Student: The target is osmotically inducible protein OsmC, from Bacteroidota. Its site mixes greasy side chains with arginines and lysines, so how does a binder cover the one kind while accommodating the charges of the other?

The target sequence is: MASAVAKNSGDMYTTQLTIGEHHFIADEPLDFGGSDMGPAPGDYLCMALASCTAITLRMYARRKNWDVGEIQVNVKLVKGDQMASGLNTFYCSIHFTGSLKEEQIKRLLEISKVCPIDRLLKKPSDVVVVIE

The starting minibinder, 71 residues long, is: GVEALVAANPANAAPLRDAYEFVMGVADALRKIDVEEDDTDADRIEDGLFFAKHWGISDEFIEIVRRHLLN

Modelled complex:
Amino acid sequence: MASAVAKNSGDMYTTQLTIGEHHFIADEPLDFGGSDMGPAPGDYLCMALASCTAITLRMYARRKNWDVGEIQVNVKLVKGDQMASGLNTFYCSIHFTGSLKEEQIKRLLEISKVCPIDRLLKKPSDVVVVIE
Amino acid sequence: GVEALVAANPANAAPLRDAYEFVMGVADALRKIDVEEDDTDADRIEDGLFFAKHWGISDEFIEIVRRHLLN
Repeated sequence: MASAVAKNSGDMYTTQLTIGEHHFIADEPLDFGGSDMGPAPGDYLCMALASCTAITLRMYARRKNWDVGEIQVNVKLVKGDQMASGLNTFYCSIHFTGSLKEEQIKRLLEISKVCPIDRLLKKPSDVVVVIE
Repeated sequence: GVEALVAANPANAAPLRDAYEFVMGVADALRKIDVEEDDTDADRIEDGLFFAKHWGISDEFIEIVRRHLLN
């Protein structure tokens, strides 16, 4: 199960994020009226997909005892109003520093799509809200 | 297939369908590419079960799916 707490104390957009002992900051960029003290919410979505993808690839590489070296995943989000499809689109590029056979690279590409965040983003979700 | 699994476990139909489809999605993707000693269907299904466990599908549903697919 995943969770998060966000606390904004009322001075502009800088927002404290926590889960357990982990602490982070969210904000908005200067040109959106923020203080640029941390990633914007859309960046956190990209980081969720990037980290999920990198971890999934590392898990598989370890399971197969493949020396993939470092794993770098770059993610961009393009909003649906900029796409002919109308769909918000995530573009992922993946780089390995290890020496891999072509078949290993093809398999790692298929494994990158197994990530639960990838699955979650490709299906409709409900958001249930209460004020207490 | 998935319909037989769900028919045998009607009270847990939705979570078992989700678990089955996750595991088979992994296995199907791996069938496209032969790599070394791990290209049997049983190995591909075990890879799917491995990821299902690590991404939070319950051990109970994983074992029901394992028995259905590898029996």

Tutor: We can compare each variant with the best so far, the working design. All structures and binding changes here are computed rather than measured. Of the residues we discuss, those numbered up to 55 are the binder's, and the rest are the target's.

Student: Binder E46, in helix 3, only grazes target R63. What affinity change is expected for E46S?

Tutor: None to speak of. Serine hydrogen-bonds to R63, apparently without net benefit, so E46 stays.

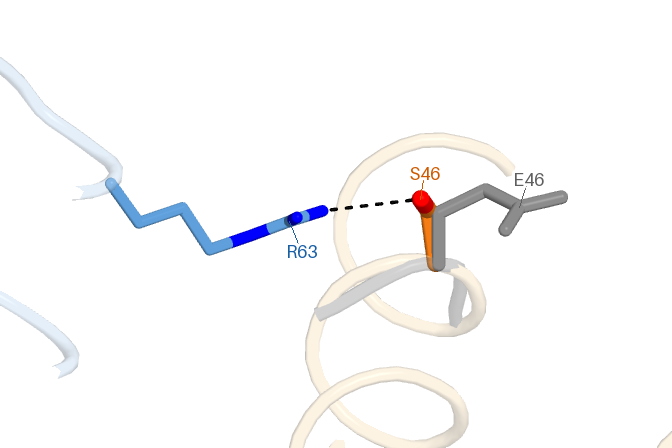
E46S beside target R63, with the old side chain gray, the new one orange and target residues blue. In every panel, a dashed line is a polar contact in that particular model; the text follows the consensus of the predictions, so the two can differ.

Student: F22 in helix 2 rests on target R119, and F51 in helix 3 on T56, M59, Y60, I111 and V114. Is F22L/F51L predicted to improve binding?

Tutor: Yes, and it becomes the working design. L22 keeps R119, while L51 keeps Y60 and I111. Binder E21 now pairs with R119, and W55 hydrogen-bonds to T56. Smaller side chains may let their neighbours settle, though neither swap can be credited alone.

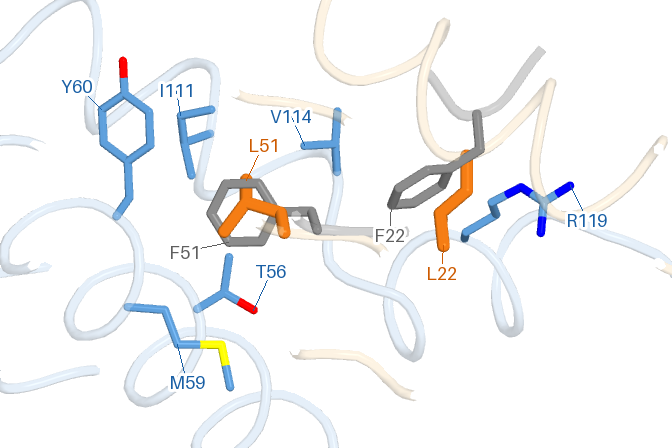
F22L/F51L with target T56, M59, Y60, I111, V114 and R119.

Student: In helix 3, D47 hydrogen-bonds to target Y60 and salt-bridges R63 and K64, while F50 lies against M59 and R63. How does D47E/F50Y stack up?

Tutor: Behind the working design in predicted binding. Y50 adds a hydrogen bond to M59's backbone, but E47 loses the R63 bridge. The longer acid may fit less well.

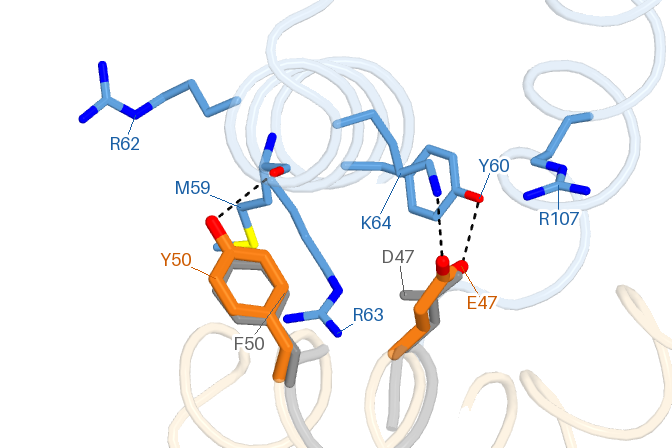
D47E/F50Y with target M59, Y60, R63 and K64.

Student: Loop residue E37 has no steady partner, and H54 in helix 3 touches target M59. Is E37R/H54M stronger, weaker or unchanged?

Tutor: Unchanged, by prediction, so it isn't kept. R37 finds no lasting contact either, and methionine preserves the packing against M59.

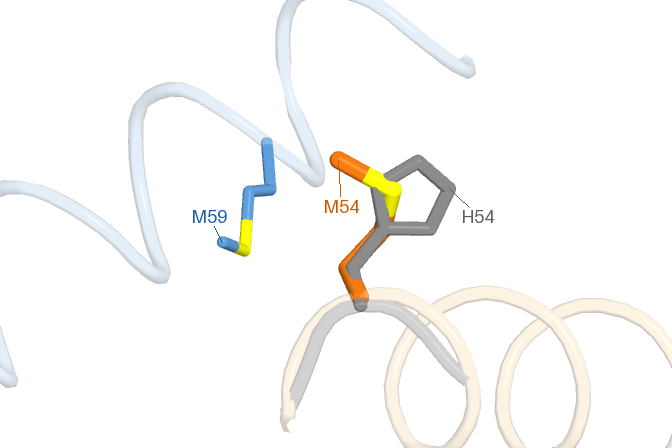
H54M beside target M59.

Student: In helix 2, D18 pairs with target R119, and L30 sits against R107 and I111. Is D18W/L30Y better, worse or the same?

Tutor: Far worse in modelled binding. W18 trades the salt bridge for packing, Y30 hydrogen-bonds to Y60 and K64, and binder L51 loses I111. Lost charge pairing, crowding or both could be responsible.

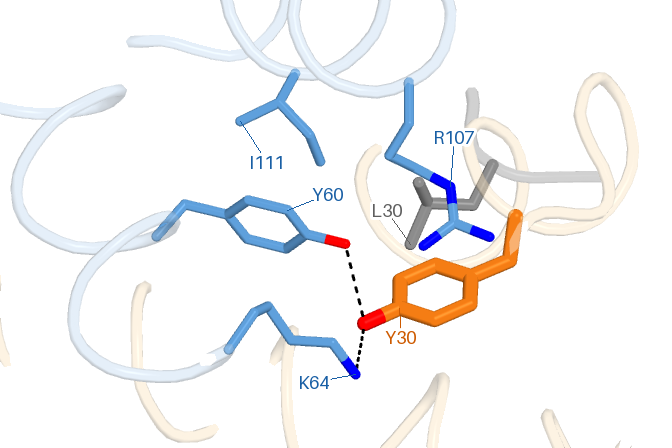
L30Y with target Y60, K64, R107 and I111.

Student: In the loop, E37 is unpartnered and D39 pairs with target R107. What's the likely effect of E37D/D39E?

Tutor: Likely no real change. Both new acids reach R107, and E39 also reaches K64, but binder K32 loses E110. Exposed salt bridges may add little because water competes for them. The working design stands.

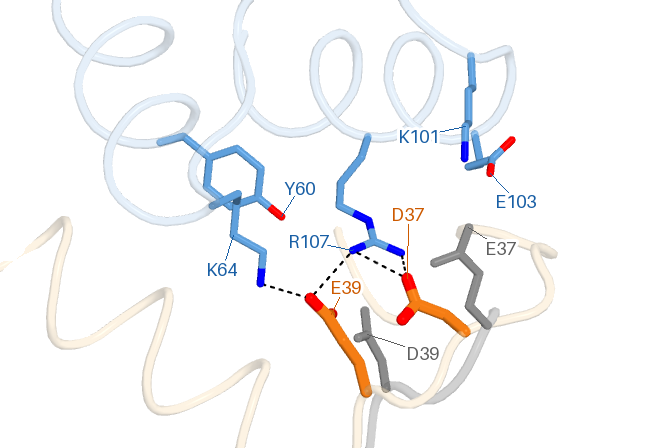
E37D/D39E with target K64, R107 and their neighbours.

Student: E21 in helix 2 pairs with target R119. W55 in helix 3 hydrogen-bonds to T56 and covers V114, C115 and P116. What is expected of E21I/W55Y?

Tutor: A decrease in predicted affinity. I21 has no steady contact. Y55 bonds to V114's backbone instead of T56, and binder L51 loses Y60. Either swap could carry the cost.

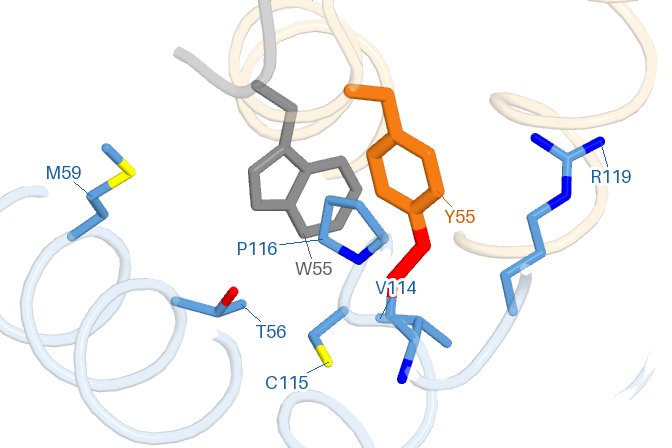
W55Y with target T56, V114, C115, P116 and R119.

Student: D47 holds target Y60, R63 and K64, and H54 touches M59. Is D47L/H54V a predicted improvement?

Tutor: No, a large step backward, with no reliable bound arrangement. Removing an acid from between two positive residues is a plausible cause, though valine may contribute.

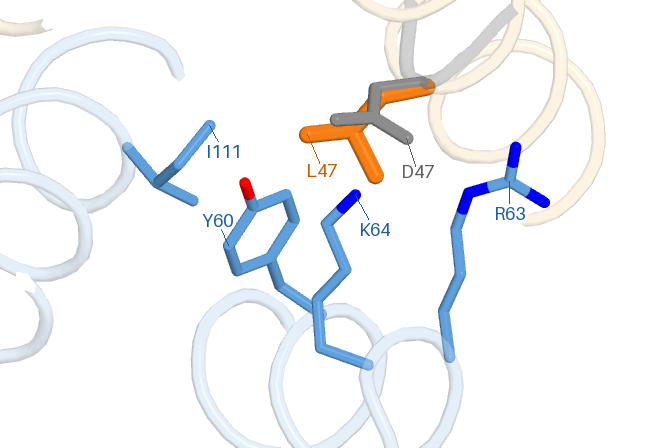
D47L laid onto the earlier design's pose, with target Y60, R63, K64 and I111.

Student: E37Y/D47M replaces that same acid and the unpartnered loop glutamate. How does it compare?

Tutor: Far behind, and the prediction cannot place the binder with confidence. Position 37 tolerates other swaps, so suspicion falls on losing D47.

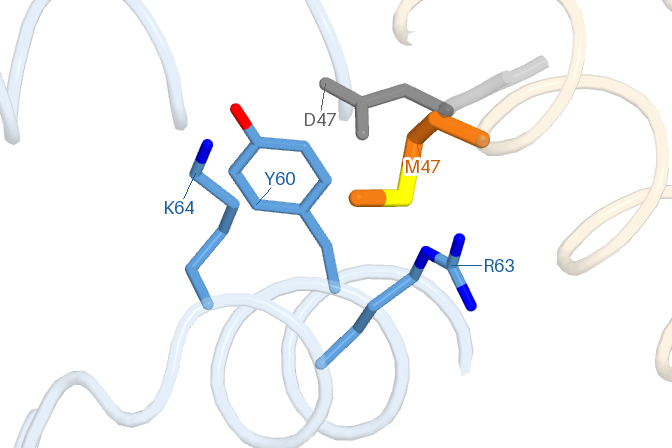
D47M with target Y60, R63 and K64.

Student: L30 touches target R107 and I111, and D47 engages Y60, R63 and K64. Where would you sort L30Y/D47E: stronger, weaker or unchanged?

Tutor: Much weaker, by prediction, with no trustworthy geometry to inspect. The charge is preserved, so added bulk may be the trouble. Both swaps also appear in earlier losing pairs.

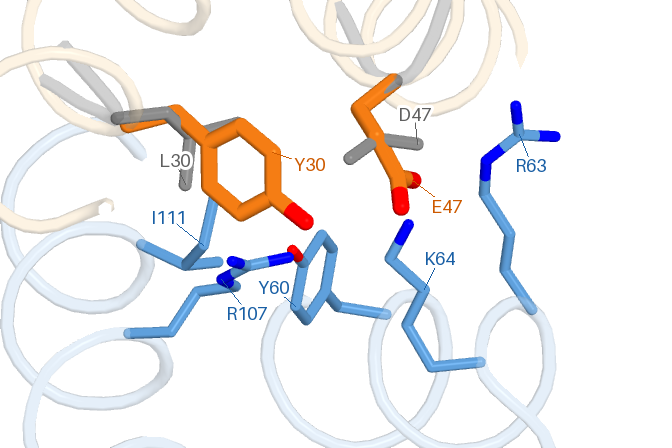
L30Y/D47E laid onto the earlier design's pose, with target Y60, R63, K64, R107 and I111.

Student: W55 bonds to target T56 and lies over V114, C115 and P116. Is W55N better, worse or the same?

Tutor: Better in computed binding, and it joins the working design. Asparagine still touches P116 and hydrogen-bonds to R119 and V114's backbone. Binder D18 gains K123, although E21 loses R119. A compact polar group seems to suit this spot better than a broad ring.

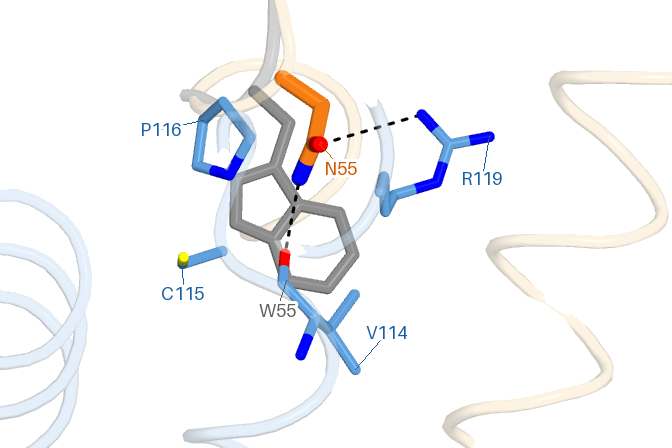
W55N with target V114, C115, P116 and R119, the old binder laid onto the new pose.

Student: L30 now leans on just R107 of the target. What's the likely effect of L30E?

Tutor: A predicted gain in binding, also carried forward. Glutamate keeps that packing, salt-bridges R107 and hydrogen-bonds to Y60, which binder D47 releases. It probably works because its carbon stem replaces some of leucine's contact while its tip complements the arginine.

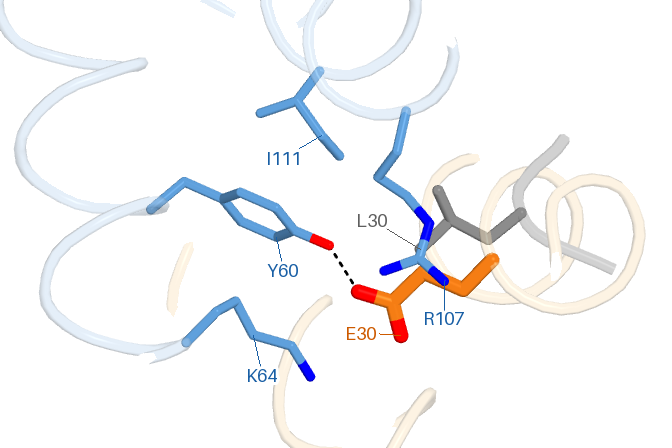
L30E with target Y60, K64, R107 and I111.

Student: K32 in helix 2 currently lacks a steady partner, and loop residue D34 only brushes target E103 and R107. What affinity change is expected for K32R/D34P?

Tutor: An increase, so both are kept. R32 salt-bridges E110, while P34 remains at the fringe. The bridge may help, or proline may stiffen the loop, but this design cannot separate them.

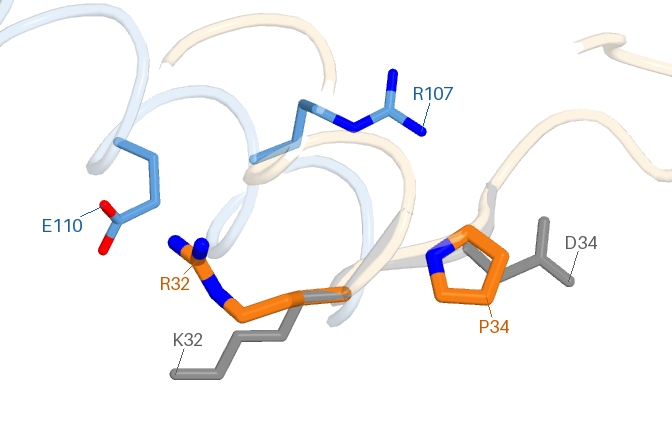
K32R/D34P with target R107 and E110.

Student: L22 contacts target V114 and R119. Is L22I predicted to be an improvement?

Tutor: No, roughly equal, so leucine stays. Isoleucine loses V114, while binder E21 gains R119 and K123, and V26 gains I111. These shifts may cancel.

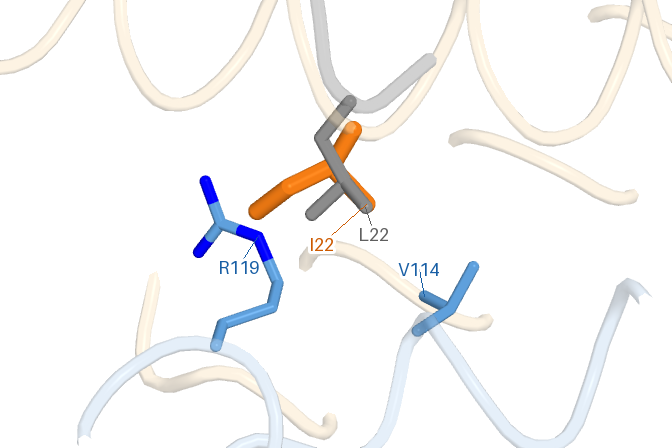
L22I with target V114 and R119.

Student: E30 engages target Y60 and R107, and E46 has a backbone hydrogen bond with R63. How does E30Y/E46Q stack up?

Tutor: Far behind in predicted binding, and the binder sits differently. Y30 lies against I111 and V114, and Q46 has no stable contact. Every design with Y30 fares badly, which suggests the ring is a poor fit, though it never appears alone.

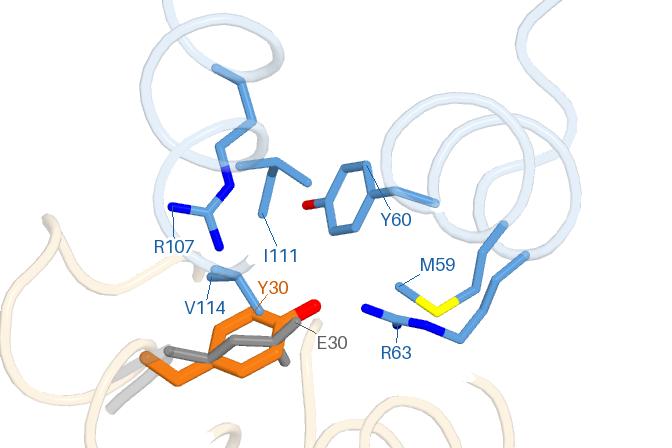
E30Y with target Y60, R107, I111 and V114, the old binder laid onto the new pose.

Student: Loop residue E36 bridges target K64 and R107 and hydrogen-bonds to W66. Is E36D stronger, weaker or unchanged?

Tutor: No change is predicted, and E36 stays. The shorter acid pairs with K101 instead, while binder D38 picks up R107, perhaps compensating.

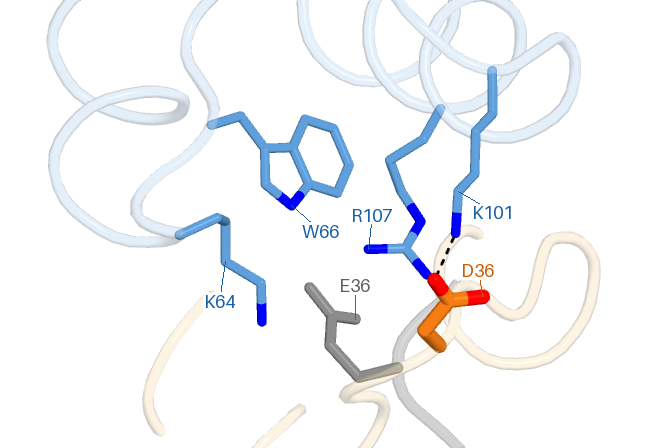
E36D with target K64, W66, K101 and R107.

Student: Which design comes out best overall?

Tutor: The one carrying F22L/L30E/K32R/D34P/F51L/W55N. It is predicted to bind far better than the start, with a confidently modelled interface.

Its sequence is: GVEALVAANPANAAPLRDAYELVMGVADAERRIPVEEDDTDADRIEDGLFLAKHNGISDEFIEIVRRHLLN

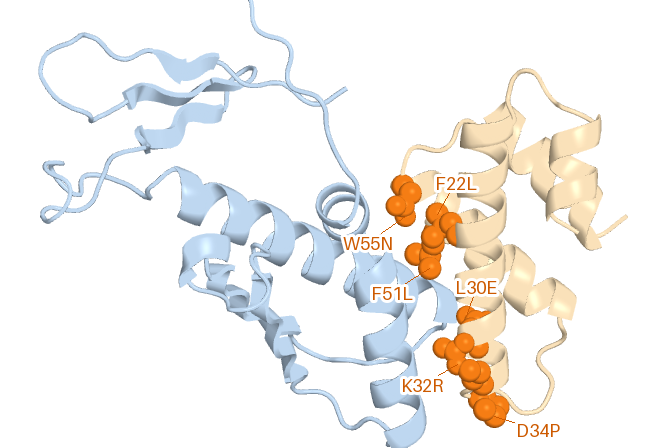
The whole final complex, with the target pale blue, the binder pale orange and side chains that differ from the start as orange spheres.

Student: So what does this target want from a binder?

Tutor: The predictions favor acids facing its positive residues: aspartate at binder position 47 for R63 and K64, glutamate at 30 for R107 and nearby Y60, and aspartate at 18 for R119 and K123. They also favor a small polar asparagine at 55, and arginine at 32, facing E110, together with proline at 34.

Nonpolar packing comes from leucines at 22 and 51, preferred as a pair over phenylalanines, supported by binder V26, I33, V35 and F50. Extra loop salt bridges bring no clear gain. The swaps to avoid, judging from paired changes, are tyrosine at 30 and a longer or nonpolar side chain at 47.